Scientist: The target is a ubiquinone-binding protein from Alphaproteobacteria: MPRIRVSETLPFSAMQIYDLVIDVEKYPQFLPWCVKARAWDQQPGQFLAELTVSFKGLRESFQTLDVVVPGKKVEINLKSGPFQYLVSTWIFTENNGTTSVDFFIDFKFDSRMKEMIMGPVFSQVSKQMIGAFRKRAQALYGQGGR

The starting antibody Fv, numbered sequentially along its heavy (HC) and light (LC) chains, is: VH: EVKLEESGGGLVQPGGSMKLSCAASGFTKNNNQRDWVRQSPEKGLEWVAEIEDKDKEDAIHYAESVKGRFTVSRDDSKSSVYLQMNSLRAEDTGIYYCSGLALLYWGQGTLVTVSA VL: QVVLTQSPGIMSASPGEKVTITCSASSSLDFIYWFQQKPGTSPKLWIYSTSELVSGVPARFRGSGSGTSYSLTISRMEAEDAATYYCQQRLEDPTTFGGGTKLEIK

Predicted complex (target, then binder):
Amino acid sequence: MPRIRVSETLPFSAMQIYDLVIDVEKYPQFLPWCVKARAWDQQPGQFLAELTVSFKGLRESFQTLDVVVPGKKVEINLKSGPFQYLVSTWIFTENNGTTSVDFFIDFKFDSRMKEMIMGPVFSQVSKQMIGAFRKRAQALYGQGGR
Amino acid sequence: EVKLEESGGGLVQPGGSMKLSCAASGFTKNNNQRDWVRQSPEKGLEWVAEIEDKDKEDAIHYAESVKGRFTVSRDDSKSSVYLQMNSLRAEDTGIYYCSGLALLYWGQGTLVTVSA
Amino acid sequence: QVVLTQSPGIMSASPGEKVTITCSASSSLDFIYWFQQKPGTSPKLWIYSTSELVSGVPARFRGSGSGTSYSLTISRMEAEDAATYYCQQRLEDPTTFGGGTKLEIK
Repeated sequence: MPRIRVSETLPFSAMQIYDLVIDVEKYPQFLPWCVKARAWDQQPGQFLAELTVSFKGLRESFQTLDVVVPGKKVEINLKSGPFQYLVSTWIFTENNGTTSVDFFIDFKFDSRMKEMIMGPVFSQVSKQMIGAFRKRAQALYGQGGR
Repeated sequence: EVKLEESGGGLVQPGGSMKLSCAASGFTKNNNQRDWVRQSPEKGLEWVAEIEDKDKEDAIHYAESVKGRFTVSRDDSKSSVYLQMNSLRAEDTGIYYCSGLALLYWGQGTLVTVSA
Repeated sequence: QVVLTQSPGIMSASPGEKVTITCSASSSLDFIYWFQQKPGTSPKLWIYSTSELVSGVPARFRGSGSGTSYSLTISRMEAEDAATYYCQQRLEDPTTFGGGTKLEIK
């Protein structure tokens, strides 16, 4: 069962990273595994999202309820899709111009066959999640490496 | 029960053409990704082509060794995928397998022999 | 493309012997798959995600490795294990297979 926890300190404000994480409709621009994304039903502190992912030629769509606290937390809860369960959180803690980003995801596909084929790839891209957003932030906010 | 059946193999001369068929049953409608993989004594297993799960249009990928000569197509009404092989060469000889769900399920294969 | 090199190409083992076959990748991978193929049949997925046994695969099989070095081990060879084993990767395009290891029973 993949339970993935990763943390990284990034040279951006918490709000900068938070804004990238909630801008779900931009995911296809920088996440190669994400081929379509939409968000709707924006309410105070929450919205619905749908991602279509492509892993090794297999395509799947799932919907989430994203519950958010600006600049602090994004909680991602499964509404529908090929999972028995999926839960994910982003936690941002800003300290003196940098942000500690904690990403957690726990998932299980709803069929053994999908778990055998798609599970390993989804786990790998999940482990790389903070790094993907770091690269996106560098491109958009102008923070080059040293 | 999931099943894939290849057909259409046989003997063909170099430069000739042949069309392979792959009929599927027992797959769910949304799981229509297929691969063609061939096997020869000299090269073992060699991936040939893939057609991804259907979206608005088919997304199809080819190995460099067959690009421009082989074409994959799909007929959803028959739950079938086809491999059109043109400009065949001796090195295309082998058993051709149809596979689904990203190489999880395999048919029994059909033999293609390219010989003068 | 990622080249997978299997070793040995052919080997024999007596019942009860420990068997190890290897798969070396030309560049680092995160995981690989193993397929078992018996004469006259198509390949079957045997081990996924480097070390996870497909349901129904005997517990005497073990997969391990990381980076560029992977192996399949049979703790005690049985006659039914005689087959050709292929490693495979689909992480990098194009999908590639190892050259195979033919395992024979003595």

Colleague: All structures and binding effects here are computed predictions, not laboratory measurements.

Scientist: Round 1 is LC R90→W. This CDR-L3 arginine lies against target K56 and hydrogen-bonds to its backbone. What happens to complex formation?

Colleague: It is predicted to be favoured, so this becomes the template, our running best. The tryptophan gives up the hydrogen bonding but touches target K56, I117 and V121. Covering nonpolar helix surface probably outweighs the polar losses, which include HC D55's salt bridge to target K36.

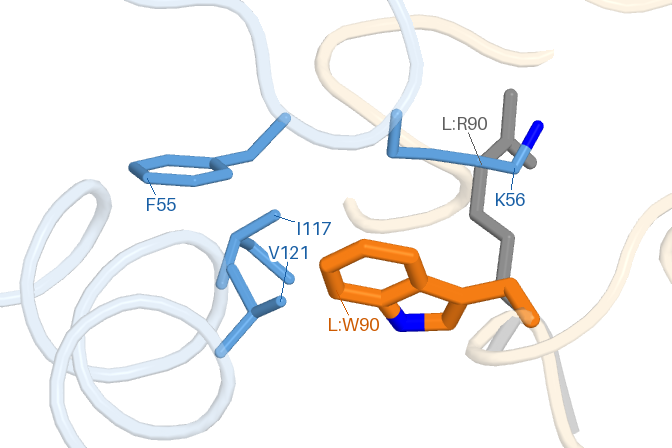
LC R90→W, with the old side chain gray, the new one orange, and target F55, K56, I117 and V121 blue. These views use one predicted model apiece and draw its polar contacts as dashes; the text goes by what most predictions agree on, which may be fewer bonds.

Scientist: Round 2 is HC L101→I/Y105→R with LC D30→R/V54→L. Respectively, the old residues graze target L58, M113 and I117, touch M113, hydrogen-bond to Q124, and touch M116. Can I order it without losing binding?

Colleague: No, predicted binding drops sharply. No reliable bound arrangement emerges, so contacts cannot identify the cause.

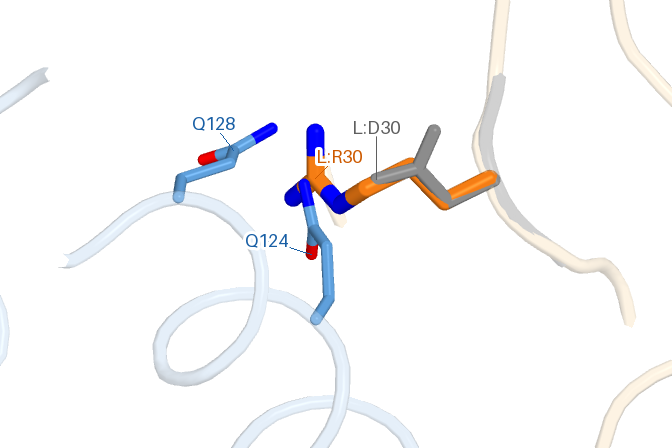
LC D30→R, overlaid on the template's pose, with target Q124 and Q128.

Scientist: Round 3 is HC N31→D/D53→A/E57→D with LC E52→K. Only HC D53 has steady contacts, hydrogen-bonding to the backbone of target G57 and R59. Is it worth keeping?

Colleague: Yes, modelled binding improves, and all four swaps enter the template. HC A53 keeps the backbone bond to target G57 and rests against R59. HC D31 sits near like-charged target E60, and the other two make no steady contact. These contacts don't readily explain the gain.

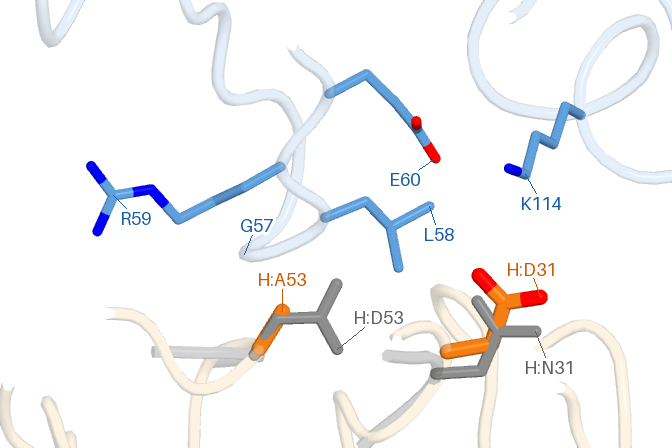
HC D53→A/N31→D with target G57, L58, R59, E60 and K114.

Scientist: Round 4 is HC A102→I with LC Y33→R. The CDR-H3 alanine touches target K56 and L58; the CDR-L1 tyrosine grazes M116 and I117. Does this strengthen, weaken or preserve binding?

Colleague: Strengthens, by this prediction, and both join the template. The isoleucine also reaches target F55, and the arginine hydrogen-bonds to M116's backbone. The antibody shifts, so target K56 loses a salt bridge to HC D35 but meets HC E50, E52 and A53. Fuller packing, the new bond or the shift could each contribute.

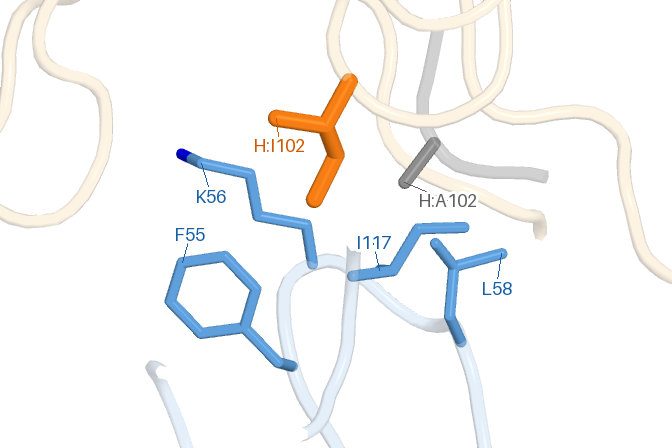
HC A102→I with target F55, K56, L58 and I117.

Scientist: Round 5 is HC Y105→W with LC F31→Y/R33→K/S49→G. In order, the originals brush target M113, touch P120 and S123, bond to M116's backbone, and skim E115 and P120. How does complex formation fare?

Colleague: It is predicted to be strongly disfavoured. The antibody cannot be placed with confidence, leaving the responsible swap unknown.

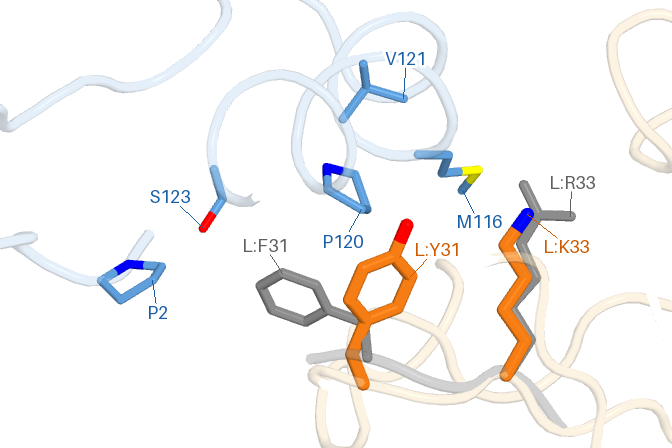
LC F31→Y/R33→K, overlaid on the template's pose, with target P2, M116, P120, V121 and S123.

Scientist: Round 6 is LC S55→Q, at a CDR-L2 serine that just reaches target R112. Can I order it without worry?

Colleague: Yes, binding is expected to hold steady, though the template keeps serine. Glutamine lies against target R112 and hydrogen-bonds to it, perhaps only repaying the cost of displacing water and immobilising flexible side chains.

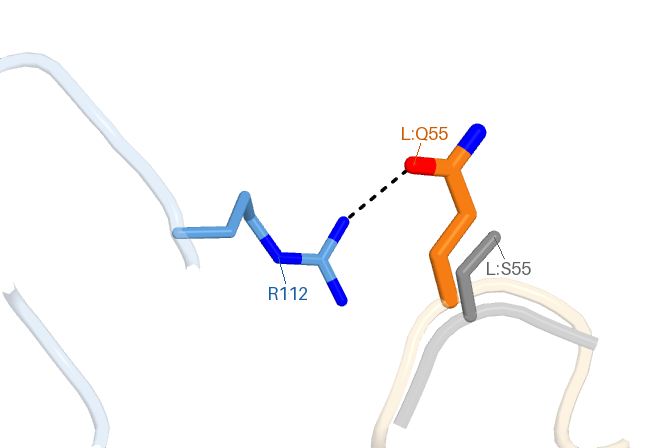
LC S55→Q with target R112.

Scientist: Round 7 is HC L104→T with LC Y48→F/S49→D/L91→I. HC L104 touches target M113, M116 and I117. The LC residues respectively touch target M116, graze E115 and P120, and cover P120 and V121. Would you keep it?

Colleague: No, computed binding declines. Threonine only skims target M116 and I117, while phenylalanine meets E115 and M116, aspartate meets P120, and isoleucine moves to F55 and Q124. Thinner hydrophobic coverage of the helix may be responsible.

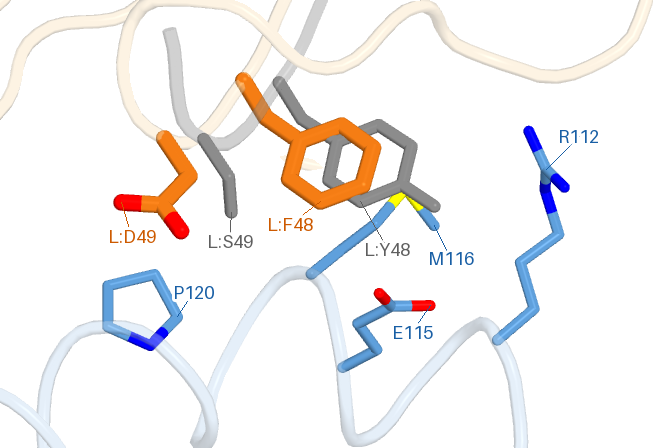
LC Y48→F/S49→D with target R112, E115, M116 and P120.

Scientist: Round 8 is HC Q33→N with LC W90→H. The glutamine touches target L58; the tryptophan spans F55, I117, P120 and V121. What is your best estimate for binding?

Colleague: Much weaker, by this prediction. Asparagine merely brushes target K56 and L58, histidine retains only F55, and LC L91 loses target P120 and V121. Both replacements may be too small, though their effects aren't separated.

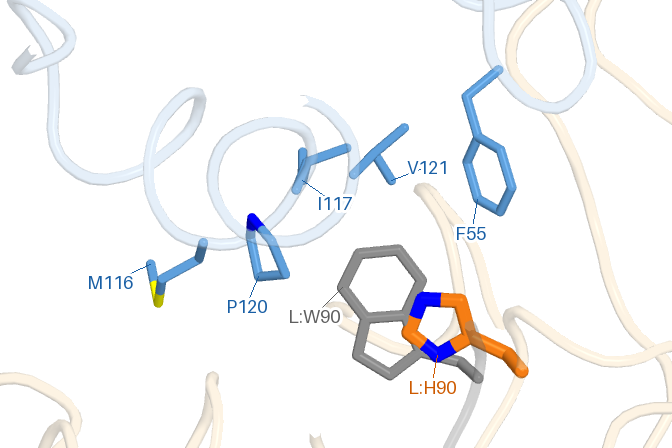
LC W90→H with target F55, M116, I117, P120 and V121.

Scientist: Round 9 is HC L101→Q/L104→F with LC D30→E/L91→F. HC L101 touches target L58, the other leucines cover the nonpolar helix surface, and LC D30 salt-bridges target K127. What do you predict for complex formation?

Colleague: It is predicted to be heavily disfavoured, with no dependable bound structure. The phenylalanines might crowd the helix, but no contacts confirm that.

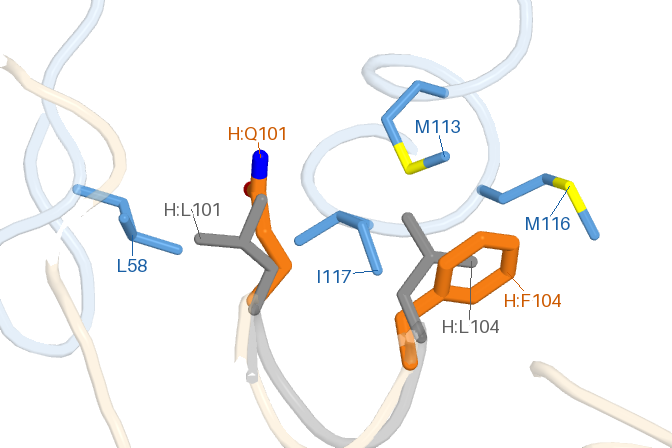
HC L104→F/L101→Q with target L58, M113, M116 and I117.

Scientist: Round 10 is LC W90→M alone, replacing the ring against target F55, I117, P120 and V121. Is it safe to order?

Colleague: No, binding is expected to drop. Methionine only grazes target F55, I117 and V121, and LC L91 again loses its helix contacts. Being hydrophobic seems insufficient without tryptophan's broad, rigid ring.

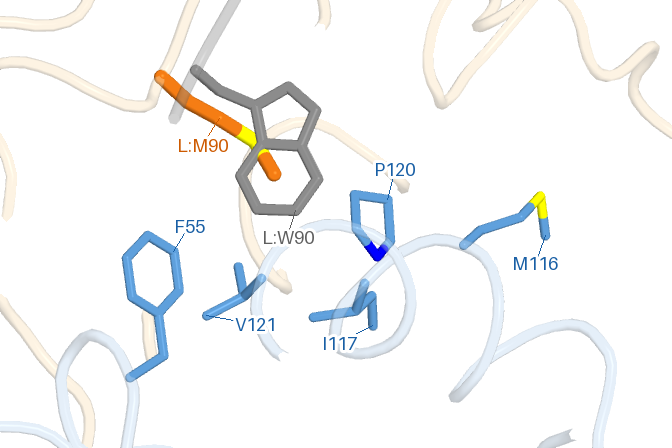
LC W90→M with target F55, M116, I117, P120 and V121.

Scientist: Round 11 is HC A53→S/D55→N/L101→P with LC Y48→Q. The alanine bonds backbone to backbone with target K56 and touches G57 and L58. The aspartate salt-bridges target R59, the leucine touches L58, and the framework tyrosine touches M116. Is it worth adopting?

Colleague: No, predicted binding declines steeply, and the antibody's placement is uncertain. Lost charge, lost packing or a proline-distorted loop could each contribute.

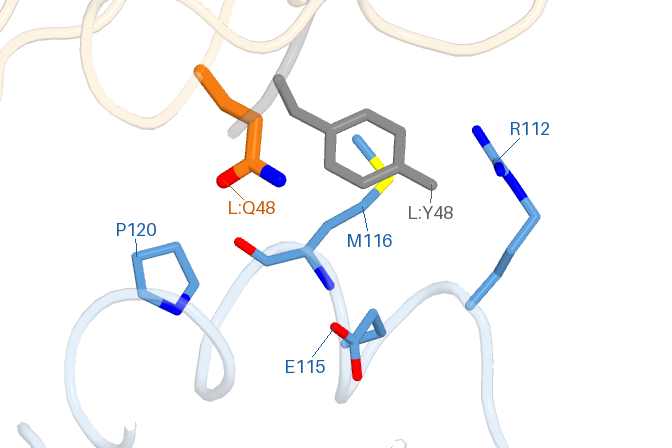
LC Y48→Q with target R112, E115, M116 and P120.

Scientist: Round 12 is HC D55→Y with LC D30→F/R33→T/Y48→Q. The aspartates pair with target R59 and K127, while the arginine and tyrosine hold M116. Is binding strengthened, weakened or preserved?

Colleague: Greatly weakened, by this prediction. No convincing complex emerges, so blaming the removed charges is only an inference.

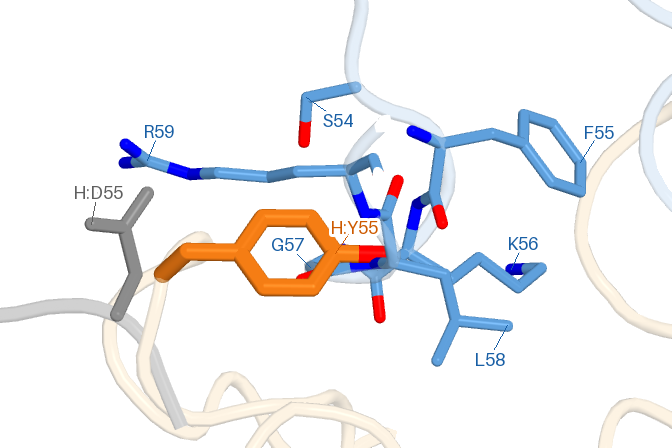
HC D55→Y, overlaid on the template's pose, with target S54 through R59.

Scientist: Round 13 is LC W90→N, at the tryptophan joining target F55 to the helix. How does complex formation respond?

Colleague: It is predicted to be strongly disfavoured. Asparagine scarcely reaches target F55, and LC L91 loses target P120 and V121. A small polar amide probably leaves this hydrophobic patch unfilled.

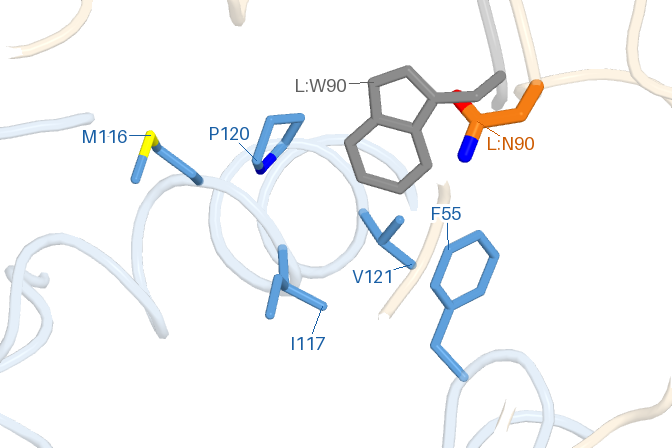
LC W90→N with target F55, M116, I117, P120 and V121.

Scientist: Round 14 is HC D55→S, at the CDR-H2 aspartate paired with target R59. Can I order that without losing binding?

Colleague: No, computed binding falls sharply, with no trustworthy bound arrangement. Serine is shorter and neutral, and because this swap stands alone, it suggests the salt bridge is an anchor. That also fits the rounds that put asparagine and tyrosine here.

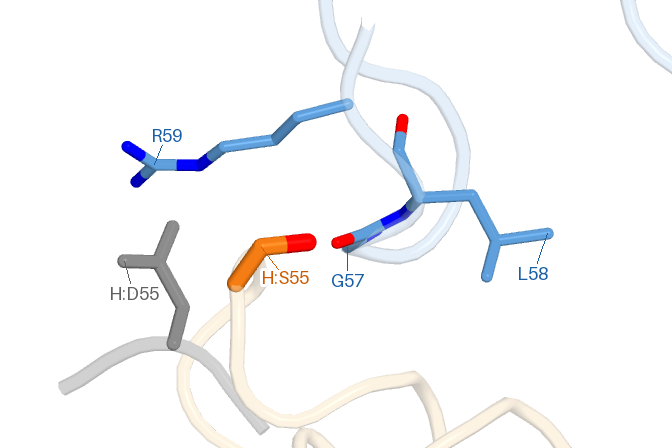
HC D55→S, overlaid on the template's pose, with target G57, L58 and R59.

Scientist: Round 15 is HC Y105→H with LC R33→Q/K52→R/D93→R. Respectively, the originals graze target M113, bond to M116's backbone, salt-bridge E115 and salt-bridge K56. Would it be worth keeping?

Colleague: No, modelled binding declines greatly. Histidine still grazes target M113, but glutamine has no steady partner, LC R52 only brushes target M1 and E115, and LC R93 sits near target K56. Turning attraction into repulsion there plausibly contributes.

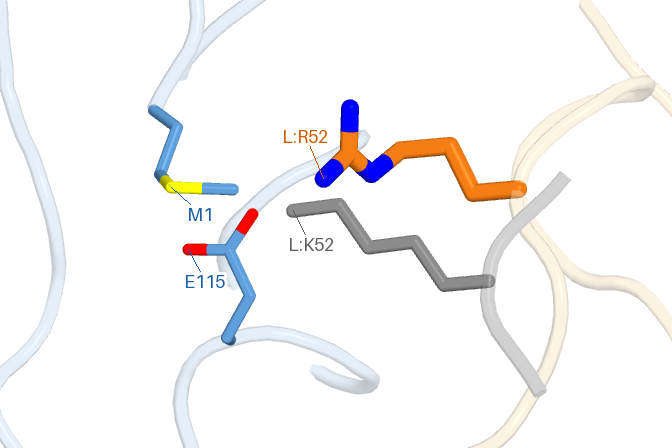
LC K52→R with target M1 and E115.

Scientist: Round 16 is HC E52→Q with LC D30→L/S49→D/L91→M. In order, these touch target K56, pair with K127, skim E115 and P120, and cover P120 and V121. What is your estimate for binding?

Colleague: Weaker, by this prediction. Glutamine still touches target K56, leucine meets Q124, aspartate meets P120, and methionine finds no steady contact. The new packing probably doesn't replace the lost salt bridge and helix coverage.

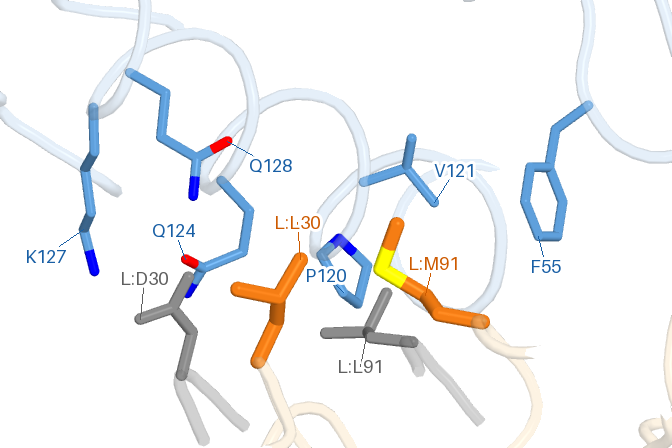
LC L91→M/D30→L with target F55, P120, V121, Q124, K127 and Q128.

Scientist: Which design is best overall?

Colleague: The round 4 template, predicted to bind far better than the start, with a confidently modelled interface. It carries HC N31→D/D53→A/E57→D/A102→I and LC Y33→R/E52→K/R90→W: VH: EVKLEESGGGLVQPGGSMKLSCAASGFTKNDNQRDWVRQSPEKGLEWVAEIEAKDKDDAIHYAESVKGRFTVSRDDSKSSVYLQMNSLRAEDTGIYYCSGLILLYWGQGTLVTVSA VL: QVVLTQSPGIMSASPGEKVTITCSASSSLDFIRWFQQKPGTSPKLWIYSTSKLVSGVPARFRGSGSGTSYSLTISRMEAEDAATYYCQQWLEDPTTFGGGTKLEIK

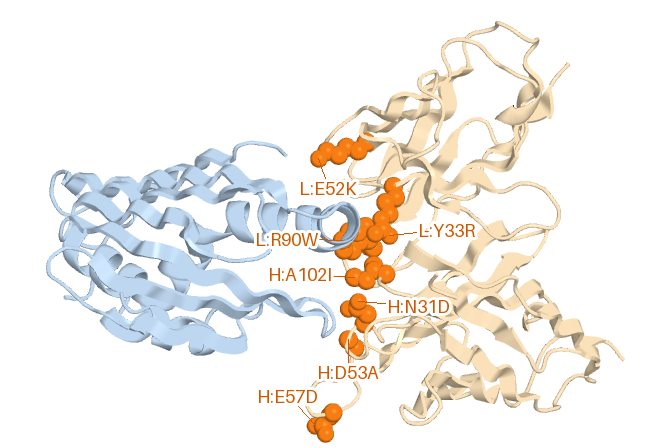
The final complex, with the target pale blue, the binder pale orange and side chains changed from the start as orange spheres.

Scientist: What does this target want from a binder?

Colleague: The predictions favour a hydrophobic centre ringed by complementary charges. Single swaps give the clearest support to tryptophan at LC 90, spanning target F55, I117, P120 and V121, and aspartate at HC 55, facing target R59.

The rest is less certain, resting on contacts and combined swaps. Aliphatic HC L101 and I102 cover the target strand around L58, while HC L104, LC L91 and aromatic LC F31 and Y48 cover the helix. HC A53 and LC R33 hydrogen-bond to the target's backbone. Acidic HC E50 and LC D93 pair with target K56, LC D30 with target K127, and basic LC K52 with target E115.

The predictions argue against shrinking LC W90 or neutralising HC D55 and, more tentatively, against replacing the interface leucines or placing positive charge beside target K56. An extra hydrogen bond to target R112 brings no clear predicted gain.